# Reading a nanobody's interface with a DUF1440 protein

The starting design is a 118-residue nanobody set against a DUF1440 domain-containing protein from the Terrabacteria group, meeting it through all three binding loops (CDRs) and part of the framework.

Target sequence: MGSTTPLGAVVRGLVAGAVGTLAMDALLYARYRHGGGQENWRRWEFSGDVHGWDDAPAPAQVGRRLVEGVFQRKLPDSRARLVNNITHWAYGIVAGASYGLLAGSTSKPRVSFGPLFGAGVWATGYVVLPPAGLYKQIWKYDRVTLAKDLSAHLLYGTTTAAAFAALARR

Starting binder: EVQLVESGGGLVQPGGSLTLSCAASGFNFDDYNMAWYRQAPGKKRELVAGVFTKGSTRYMDSVKGRFTISRDNAKNSVYLQMNSLRAEDTAVYYCAAFHSGLRYAAYWGQGTLVTVSS

A model of the two together, with the target as the first chain:
């Protein structure tokens, strides 16, 4: 059992996950701009292009399924942008809490766990989302796409681990 | 190297029709949502129509019923059929590609000018 309380580890993990998500989104936005994208960061980050469920990316579809399944209600198209934003950030923050619990339960949490954690988060998407019809099977994506996605998740995992370690210091 | 090459723009009279084409290369076309945007002088760029990897489409309100977007994954191409053209449709039209599940890239063409004038 580590020296950190479970609540302390969860809180630090939540904050670390938010920092990790921000770092990942900064990389993705830089790639967006490099590819010629012209939206400012605010519109890009808050999914200004999402106007309904038919054009909503995977985070929105996951969030839709959860809300409609739990509350037995249909969500209107006007909520797709909001649900996408909430699901994206909640996933990064909650995954950070999970990291915090695991790392906080060890006597020596290390930043080197970050890349492994990030790779695990990346891999989970390609295990869980294809049966839901939201991703193709991993072998149907080209190597450059997979590598770019992995590198973004490695940044997320490493940044989350570094932030958690920094928050754990006195 | 990623390329999006638009063609089909030109001068057309009000009420006329025009077909824009966009040929894509350098990326896995099947994984990208494709869209047409337009920008008139002095105005901000706006989404005109989108076609998603699963085949669904979306249109801005002012072009519904007049414009049709389609994609041909075998030819790595996206098309915009523009019918019943109006003066307010005059703009530079841009082809754009956004990865369907990942938030890391948008690619843009150089644009093709559409002028609707009598």
């Amino acid at each position: 059992m580590g020296s950190t309380t479970p609540l302390g580890a969860v809180v630090r993990g939540l904050v670390a996950g938010a920092v990790g998500t921000l770092a990942m989104d900064a990389l993705l936005y830089a790639r967006y701009r490099h590819g010629g994208g012209q939206e400012n960061w605010r519109r890009w980050e808050f999914s200004g292009d999402v106007h309904g469920w038919d054009d909503a990316p995977a985070p929105a579809q996951v969030g839709r399924r959860l809300v409609e399944g739990v509350f037995q209600r249909k969500l209107p198209d006007s909520r797709a942008r909001l649900v996408n934003n909430i699901t994206h950030w909640a996933y990064g923050i909650v995954a950070g809490a999970s990291y915090g619990l695991l790392a906080g339960s060890t006597s020596k949490p290390r930043v080197s766990f970050g890349p492994l954690f990030g790779a695990g988060v990346w891999a989970t998407g390609y295990v869980v989302l294809p049966p839901a019809g939201l991703y193709k099977q991993i072998w149907k994506y080209d190597r450059v796409t997979l590598a770019k996605d992995l590198s973004a998740h490695l940044l997320y995992g490493t940044t989350t681990a570094a932030a958690f370690a920094a928050l754990a210091r006195r | 190297e990623v390329q999006l090459v638009e063609s089909g723009g030109g001068l057309v009279q009000p009420g006329g029709s025009l077909t824009l084409s966009c040929a894509a290369s350098g990326f896995n076309f099947d994984d990208y949502n494709m869209a047409w945007y337009r920008q008139a002088p002095g105005k901000k760029r706006e989404l005109v129509a989108g076609v998603f990897t699963k085949g669904s489409t979306r249109y801005m309100d002012s072009v519904k019923g007049r414009f049709t977007i389609s994609r041909d994954n075998a030819k790595n191409s996206v098309y915009l059929q523009m019918n019943s053209l109006r003066a307010e449709d005059t703009a530079v039209y841009y082809c754009a590609a956004f990865h369907s599940g990942l938030r890391y890239a948008a690619y843009w063409g150089q644009g093709t000018l559409v002028t609707v004038s009598s």

Numbering runs sequentially along each chain, without an antibody scheme. In CDR1, Asp31 forms a salt bridge with target Lys136. In CDR2, Phe52 and Arg58 rest against target Asp55 and His51. CDR3 reaches target residues including Trp44, Tyr135 and Tyr141, while framework Arg45 and Trp108 meet the target loop from Gly36 to Gln38.

All structures and outcomes here come from computation, not measurement. Each design is built from and compared with the best so far, called the reference.

## Design 1: p.Leu102Val

Hypothetically, would p.Leu102Val make binding worse or better?

Result: Neither, as predicted, so the start remains the reference. The smaller valine keeps this CDR3 position against target Tyr135 and adds target Asp149, while binder Arg103 loses its salt bridge to target Asp25. Gains and losses may cancel.

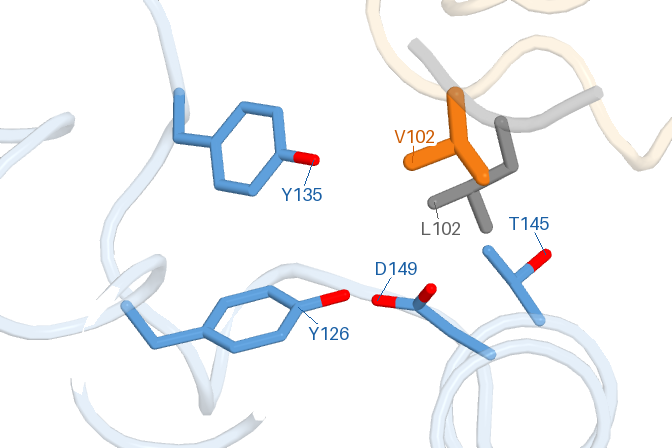
Replacement p.Leu102Val near target Tyr135 and Asp149, with the old side chain gray, the new one orange and target residues blue. Only one of the repeated predictions is pictured each time, with dashes for its possible hydrogen bonds; the discussion ignores those that don't recur across predictions.

## Design 2: p.Gly101Gln

Put plainly, does p.Gly101Gln help or harm predicted binding?

Result: It helps, and is carried forward. Glycine in CDR3 only grazes target Tyr135. Glutamine lies against target Tyr135 and Tyr141, hydrogen-bonds to the latter, and pairs its backbone with that of target Ala58. A long side chain with a polar tip plausibly suits tyrosines, which offer both rings and hydroxyls.

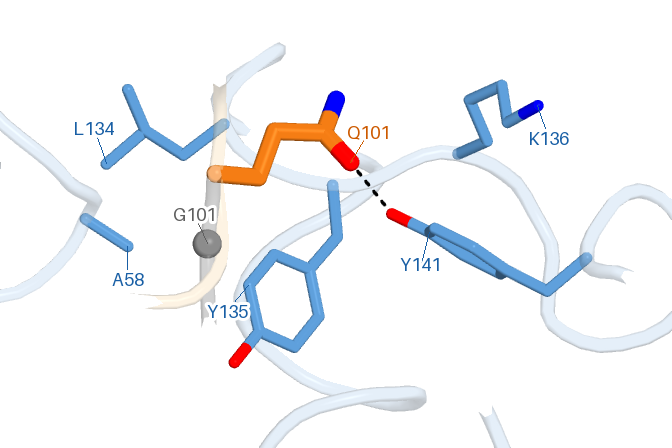
Replacement p.Gly101Gln with target Ala58, Tyr135 and Tyr141.

## Design 3: p.His99Ala

Does p.His99Ala compromise recognition of the target?

Result: Yes, predicted recognition suffers. Histidine in CDR3 brushes target Tyr141 and Thr145; alanine reaches only Thr145. The binder shifts, and its Gln101 loses the bond to target Ala58, suggesting that histidine helps position the loop.

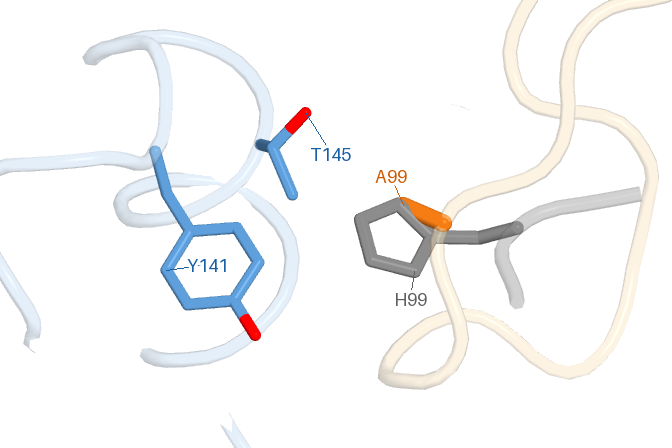
Replacement p.His99Ala with target Tyr141 and Thr145.

## Design 4: p.Arg58Ser + p.His99Leu

Would p.Arg58Ser + p.His99Leu make this a worse binder or a better one?

Result: Far worse, by prediction. Serine gives up arginine's contact with target His51, and leucine retains only a light touch on target Thr145. The binder moves, losing its bond to target Ala58. Neither replacement can be blamed alone.

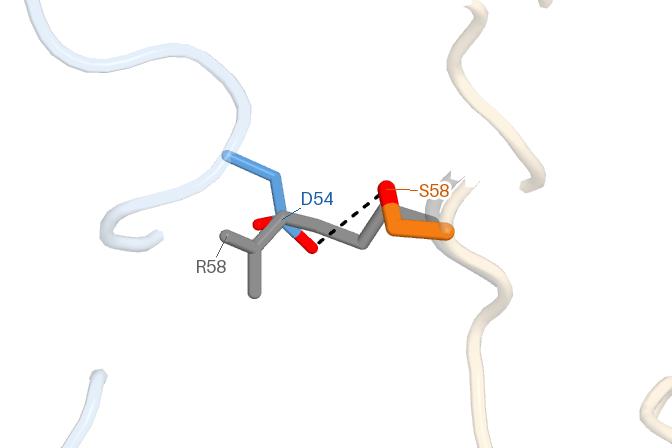
Replacement p.Arg58Ser with target Asp54, the old binder laid onto the new pose.

## Design 5: p.Asp30Ser + p.Gln101Val

Does p.Asp30Ser + p.Gln101Val help or harm?

Result: It harms predicted binding. CDR1 position 30 has no lasting target contact either way. Valine still meets target Tyr135 and Tyr141, but the pose shifts and glutamine's hydrogen bonds disappear. That loss may matter, though the pair leaves the cause open.

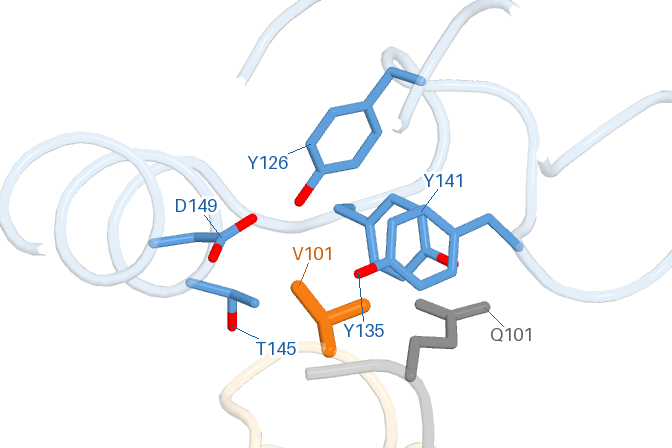
Replacement p.Gln101Val with target Tyr135, Tyr141 and Thr145, the old binder overlaid on the new pose.

## Design 6: p.Asn28Thr + p.Leu102Asp

Is recognition compromised by p.Asn28Thr + p.Leu102Asp?

Result: Yes, in the prediction. Threonine in CDR1 gains a hydrogen bond to target Asp142, but aspartate loses leucine's contact with target Tyr135. A negative charge may be unwelcome near that ring and target Asp149, although its effect is not isolated.

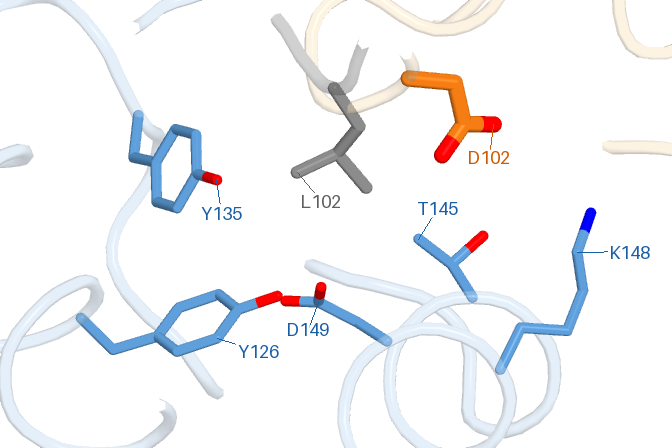
Replacement p.Leu102Asp with target Tyr135, Lys148 and Asp149.

## Design 7: p.Phe52Lys

Would binding be worse or better with p.Phe52Lys?

Result: Worse, as modelled. Phenylalanine in CDR2 covers target Asp54 and Asp55. Lysine keeps only Asp54, bonding to its backbone without forming a salt bridge, and CDR3 loses its bond to target Ala58. Opposite charges do not guarantee a gain.

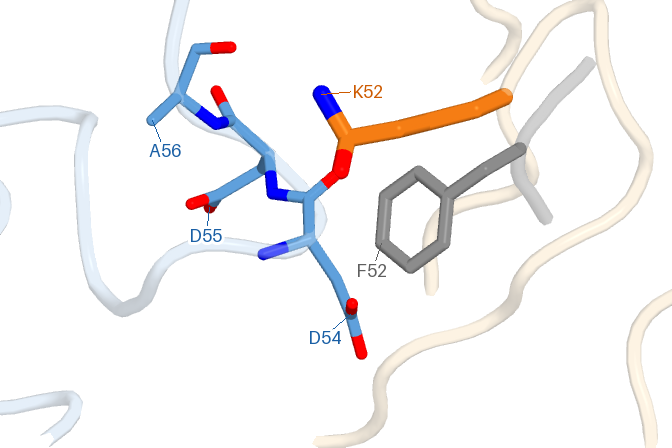
Replacement p.Phe52Lys with target Asp54, Asp55 and Ala56.

## Design 8: p.His99Gly

Is p.His99Gly helpful or harmful?

Result: Harmful to predicted binding. Histidine's light contacts with target Tyr141 and Thr145 vanish, as do binder Gln101's hydrogen bond to target Tyr141 and binder Leu102's contact with target Tyr135. Histidine again appears to support its neighbours.

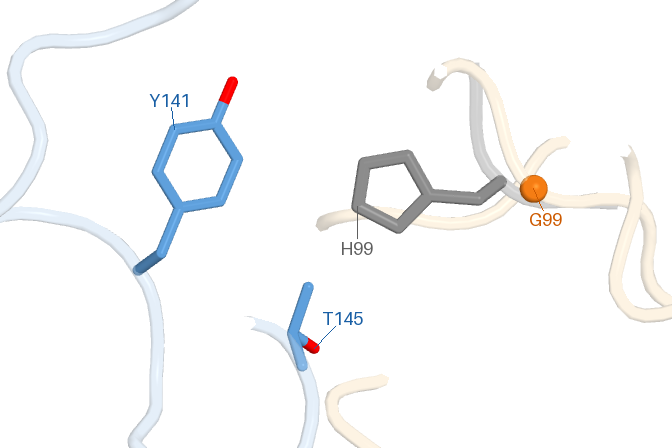
Replacement p.His99Gly with target Tyr141 and Thr145.

## Design 9: p.Arg103Pro

Does p.Arg103Pro compromise recognition?

Result: No, predicted recognition improves, and this becomes the reference. Arginine in CDR3 makes a salt bridge to target Asp25 and hydrogen bonds to target Trp44, Glu45 and His88. Proline instead nestles against target Pro57 and Pro59, while binder Tyr104 settles against target Trp44 and His88. Proline may stiffen the loop and leave room for the tyrosine.

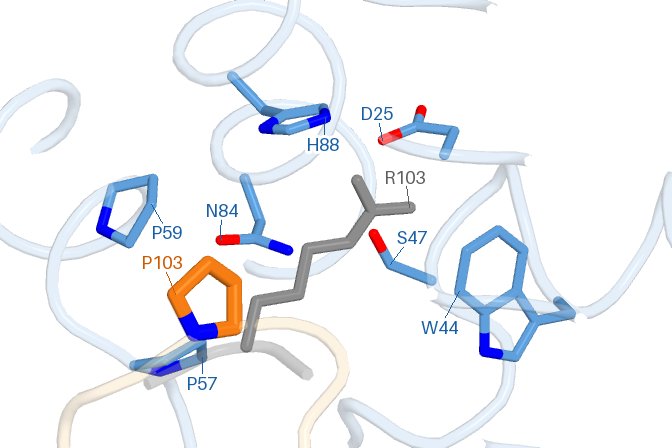
Replacement p.Arg103Pro with target Asp25, Trp44, Pro57, Pro59 and His88.

## Design 10: p.Ala106Asp

Hypothetically, is the binder worse or better with p.Ala106Asp?

Result: Far worse, by prediction. Alanine in CDR3 has no consistent partner; aspartate skims target Tyr32, and binder Leu102 loses target Asp149. These small changes do not explain so large a drop.

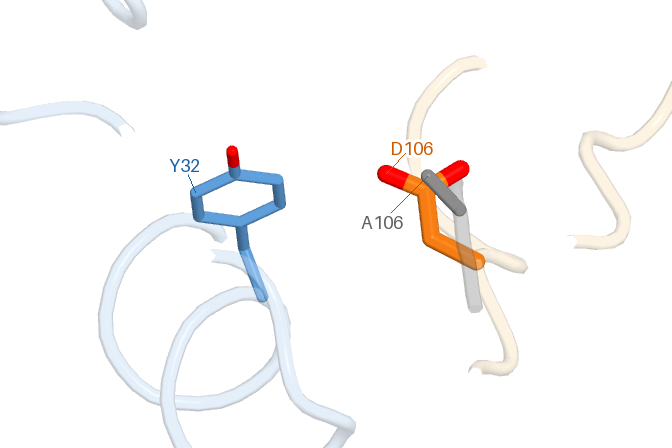
Replacement p.Ala106Asp with target Tyr32.

## Design 11: p.Ser100Ala + p.Gln101Val

Does p.Ser100Ala + p.Gln101Val help or harm predicted binding?

Result: Neither, really; the reference stands. Alanine, like serine, brushes target Ala56 and Pro57. Valine loses target Leu134 and Tyr141 but keeps Tyr135 and, unlike in design 5, the backbone bond to Ala58. Glutamine's side chain seems dispensable in this setting.

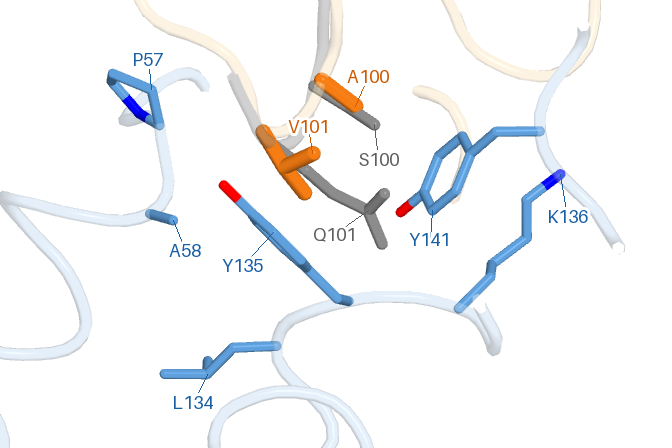
Replacements p.Ser100Ala + p.Gln101Val with target Pro57, Ala58, Tyr135 and Tyr141.

## Design 12: p.Phe98Arg

Does recognition suffer with p.Phe98Arg?

Result: No, predicted recognition is about the same, and phenylalanine stays. Arginine keeps this CDR3 position against target Asp49, adding hydrogen bonds to the target backbone and a salt bridge to target Asp55. Contacts lost by binder Gln101 and Leu102 may offset these.

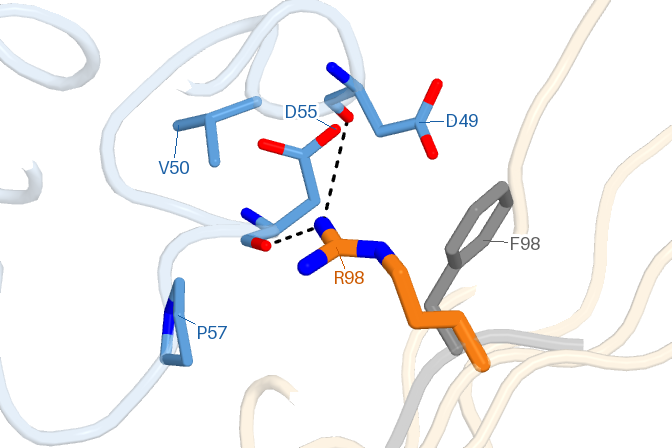
Replacement p.Phe98Arg with target Asp49 and Asp55.

## Design 13: p.Phe52Pro + p.Ala106Ser

Would p.Phe52Pro + p.Ala106Ser make binding worse or better?

Result: Better, as predicted, and both enter the reference. Proline keeps target Asp54 but releases Asp55, which binder Asn33 now touches and hydrogen-bonds. Framework Tyr37 bonds to target His51, and the serine lightly meets target Tyr32 and Asp49. Compact proline may let neighbours approach, but credit belongs to the pair.

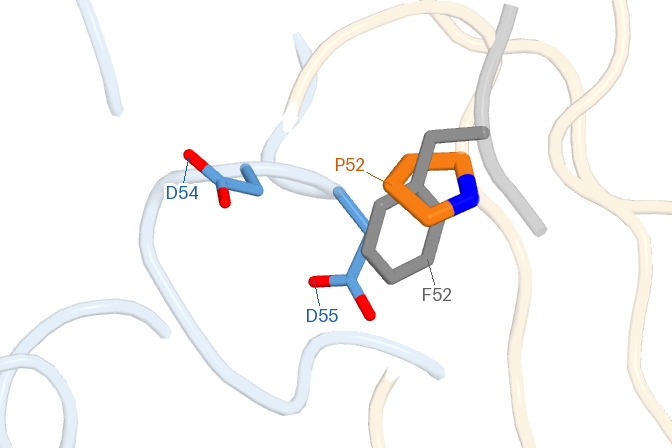
Replacement p.Phe52Pro with target Asp54 and Asp55.

## Design 14: p.Ser100Asp

Plainly, does p.Ser100Asp help or harm?

Result: It greatly harms predicted binding. Serine sits lightly by target Ala56 and Pro57, whereas aspartate grazes target Ala58, Leu134, Tyr135 and Tyr141. Binder Gln101 loses its bond to target Ala58, and binder Asn33 leaves target Asp55. A charge among these largely nonpolar groups probably unsettles the fit.

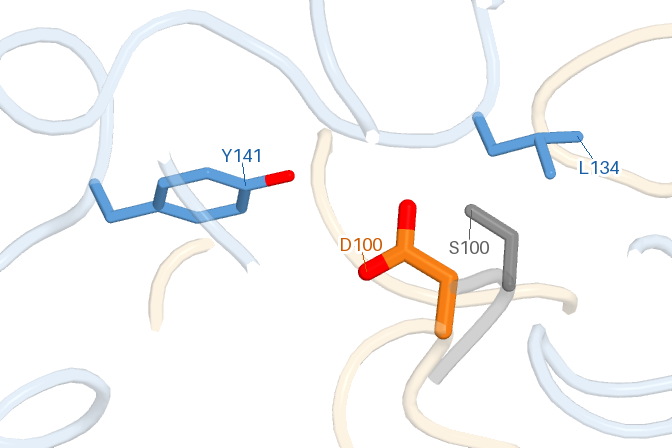
Replacement p.Ser100Asp with target Leu134 and Tyr141.

## Design 15: p.Asn28Ser

Does p.Asn28Ser compromise recognition?

Result: No, modelled recognition is essentially unaffected, and the reference stays. Asparagine faintly contacts target Lys136 and Asp142, and serine only Asp142, as befits a peripheral position.

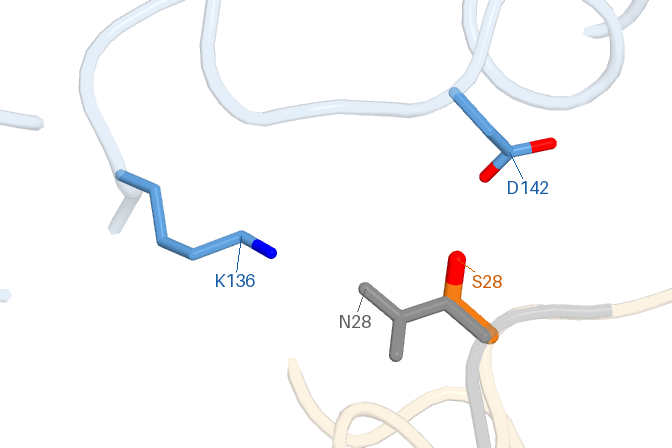
Replacement p.Asn28Ser with target Lys136 and Asp142.

## Design 16: p.Gln101Tyr + p.Tyr104Asn

Would the binder fare worse or better with p.Gln101Tyr + p.Tyr104Asn?

Result: Worse, in the prediction. Binder Tyr101 keeps the bond to target Ala58 but trades target Tyr141 for Lys136. Binder Asn104 retains target Leu28 and Trp44 while losing Glu45, Asn85 and His88. The missing ring is a plausible cause, though either replacement could contribute.

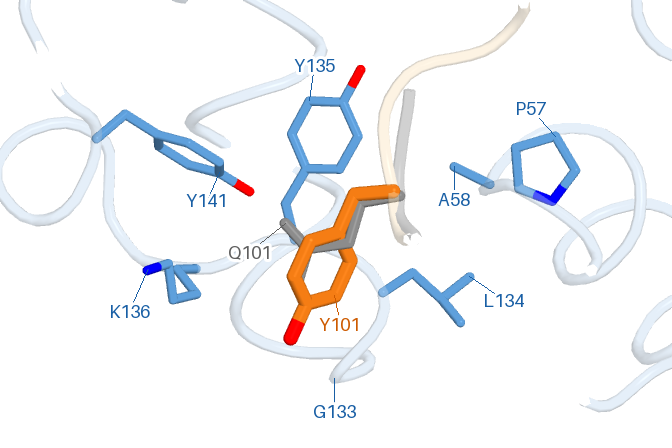
Replacement p.Gln101Tyr with target Ala58, Tyr135, Lys136 and Tyr141.

## Design 17: p.Ser56Tyr + p.Leu102Ile

Is predicted binding helped or harmed by p.Ser56Tyr + p.Leu102Ile?

Result: Neither, really, so the pair is not kept. CDR2 position 56 bonds to target Asp54 through its own backbone, whichever side chain it carries. Isoleucine, like leucine, lies against target Tyr135 and Asp149.

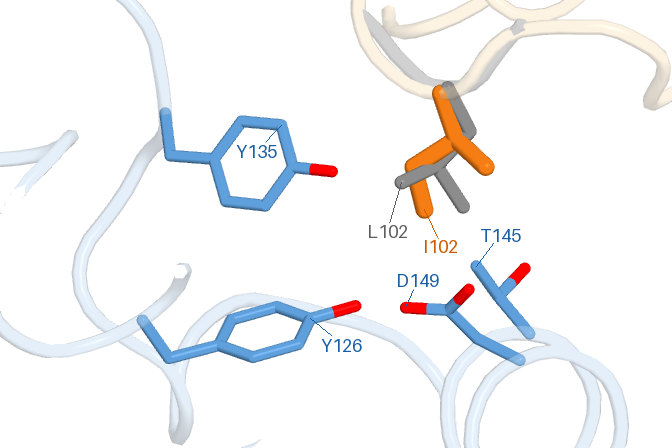
Replacement p.Leu102Ile with target Tyr135 and Asp149.

## What this target wants

The best overall is design 13, carrying p.Phe52Pro + p.Gly101Gln + p.Arg103Pro + p.Ala106Ser. It is predicted to bind far better than the start, with a confidently modelled interface.

Final binder: EVQLVESGGGLVQPGGSLTLSCAASGFNFDDYNMAWYRQAPGKKRELVAGVPTKGSTRYMDSVKGRFTISRDNAKNSVYLQMNSLRAEDTAVYYCAAFHSQLPYASYWGQGTLVTVSS

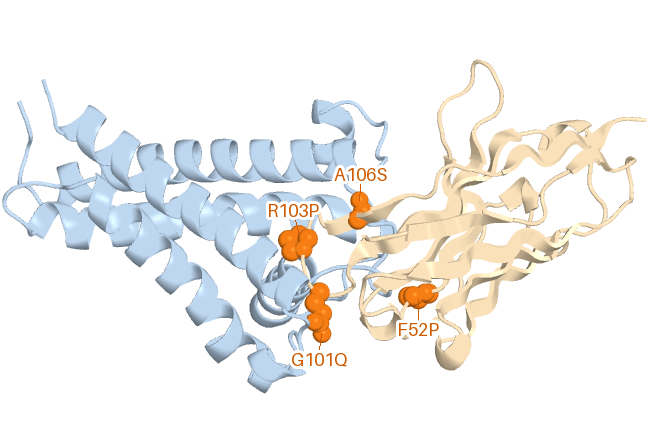
The final complex, with the target pale blue, the binder pale orange and side chains that differ from the start as orange spheres.

The predictions favor an interface centred on CDR3. They prefer histidine at 99, a small uncharged residue at 100, and glutamine at 101, beside target Tyr135 and Tyr141 with its backbone bonded to target Ala58. Position 102 suits a branched hydrophobic side chain, 103 a proline against the target's prolines, and 104 apparently a tyrosine against target Trp44 and His88.

Around this core, they favor binder Pro52 together with Ser106, with binder Asn33, Tyr37 and Arg58 holding the target loop from His51 to Asp55, and framework Arg45 and Trp108 holding target Gly35 to Gln38. They disfavor aspartate at binder positions 100, 106 and possibly 102, lysine at 52, and shrinking His99. Close fit and a well-placed backbone seem to count for more than added salt bridges.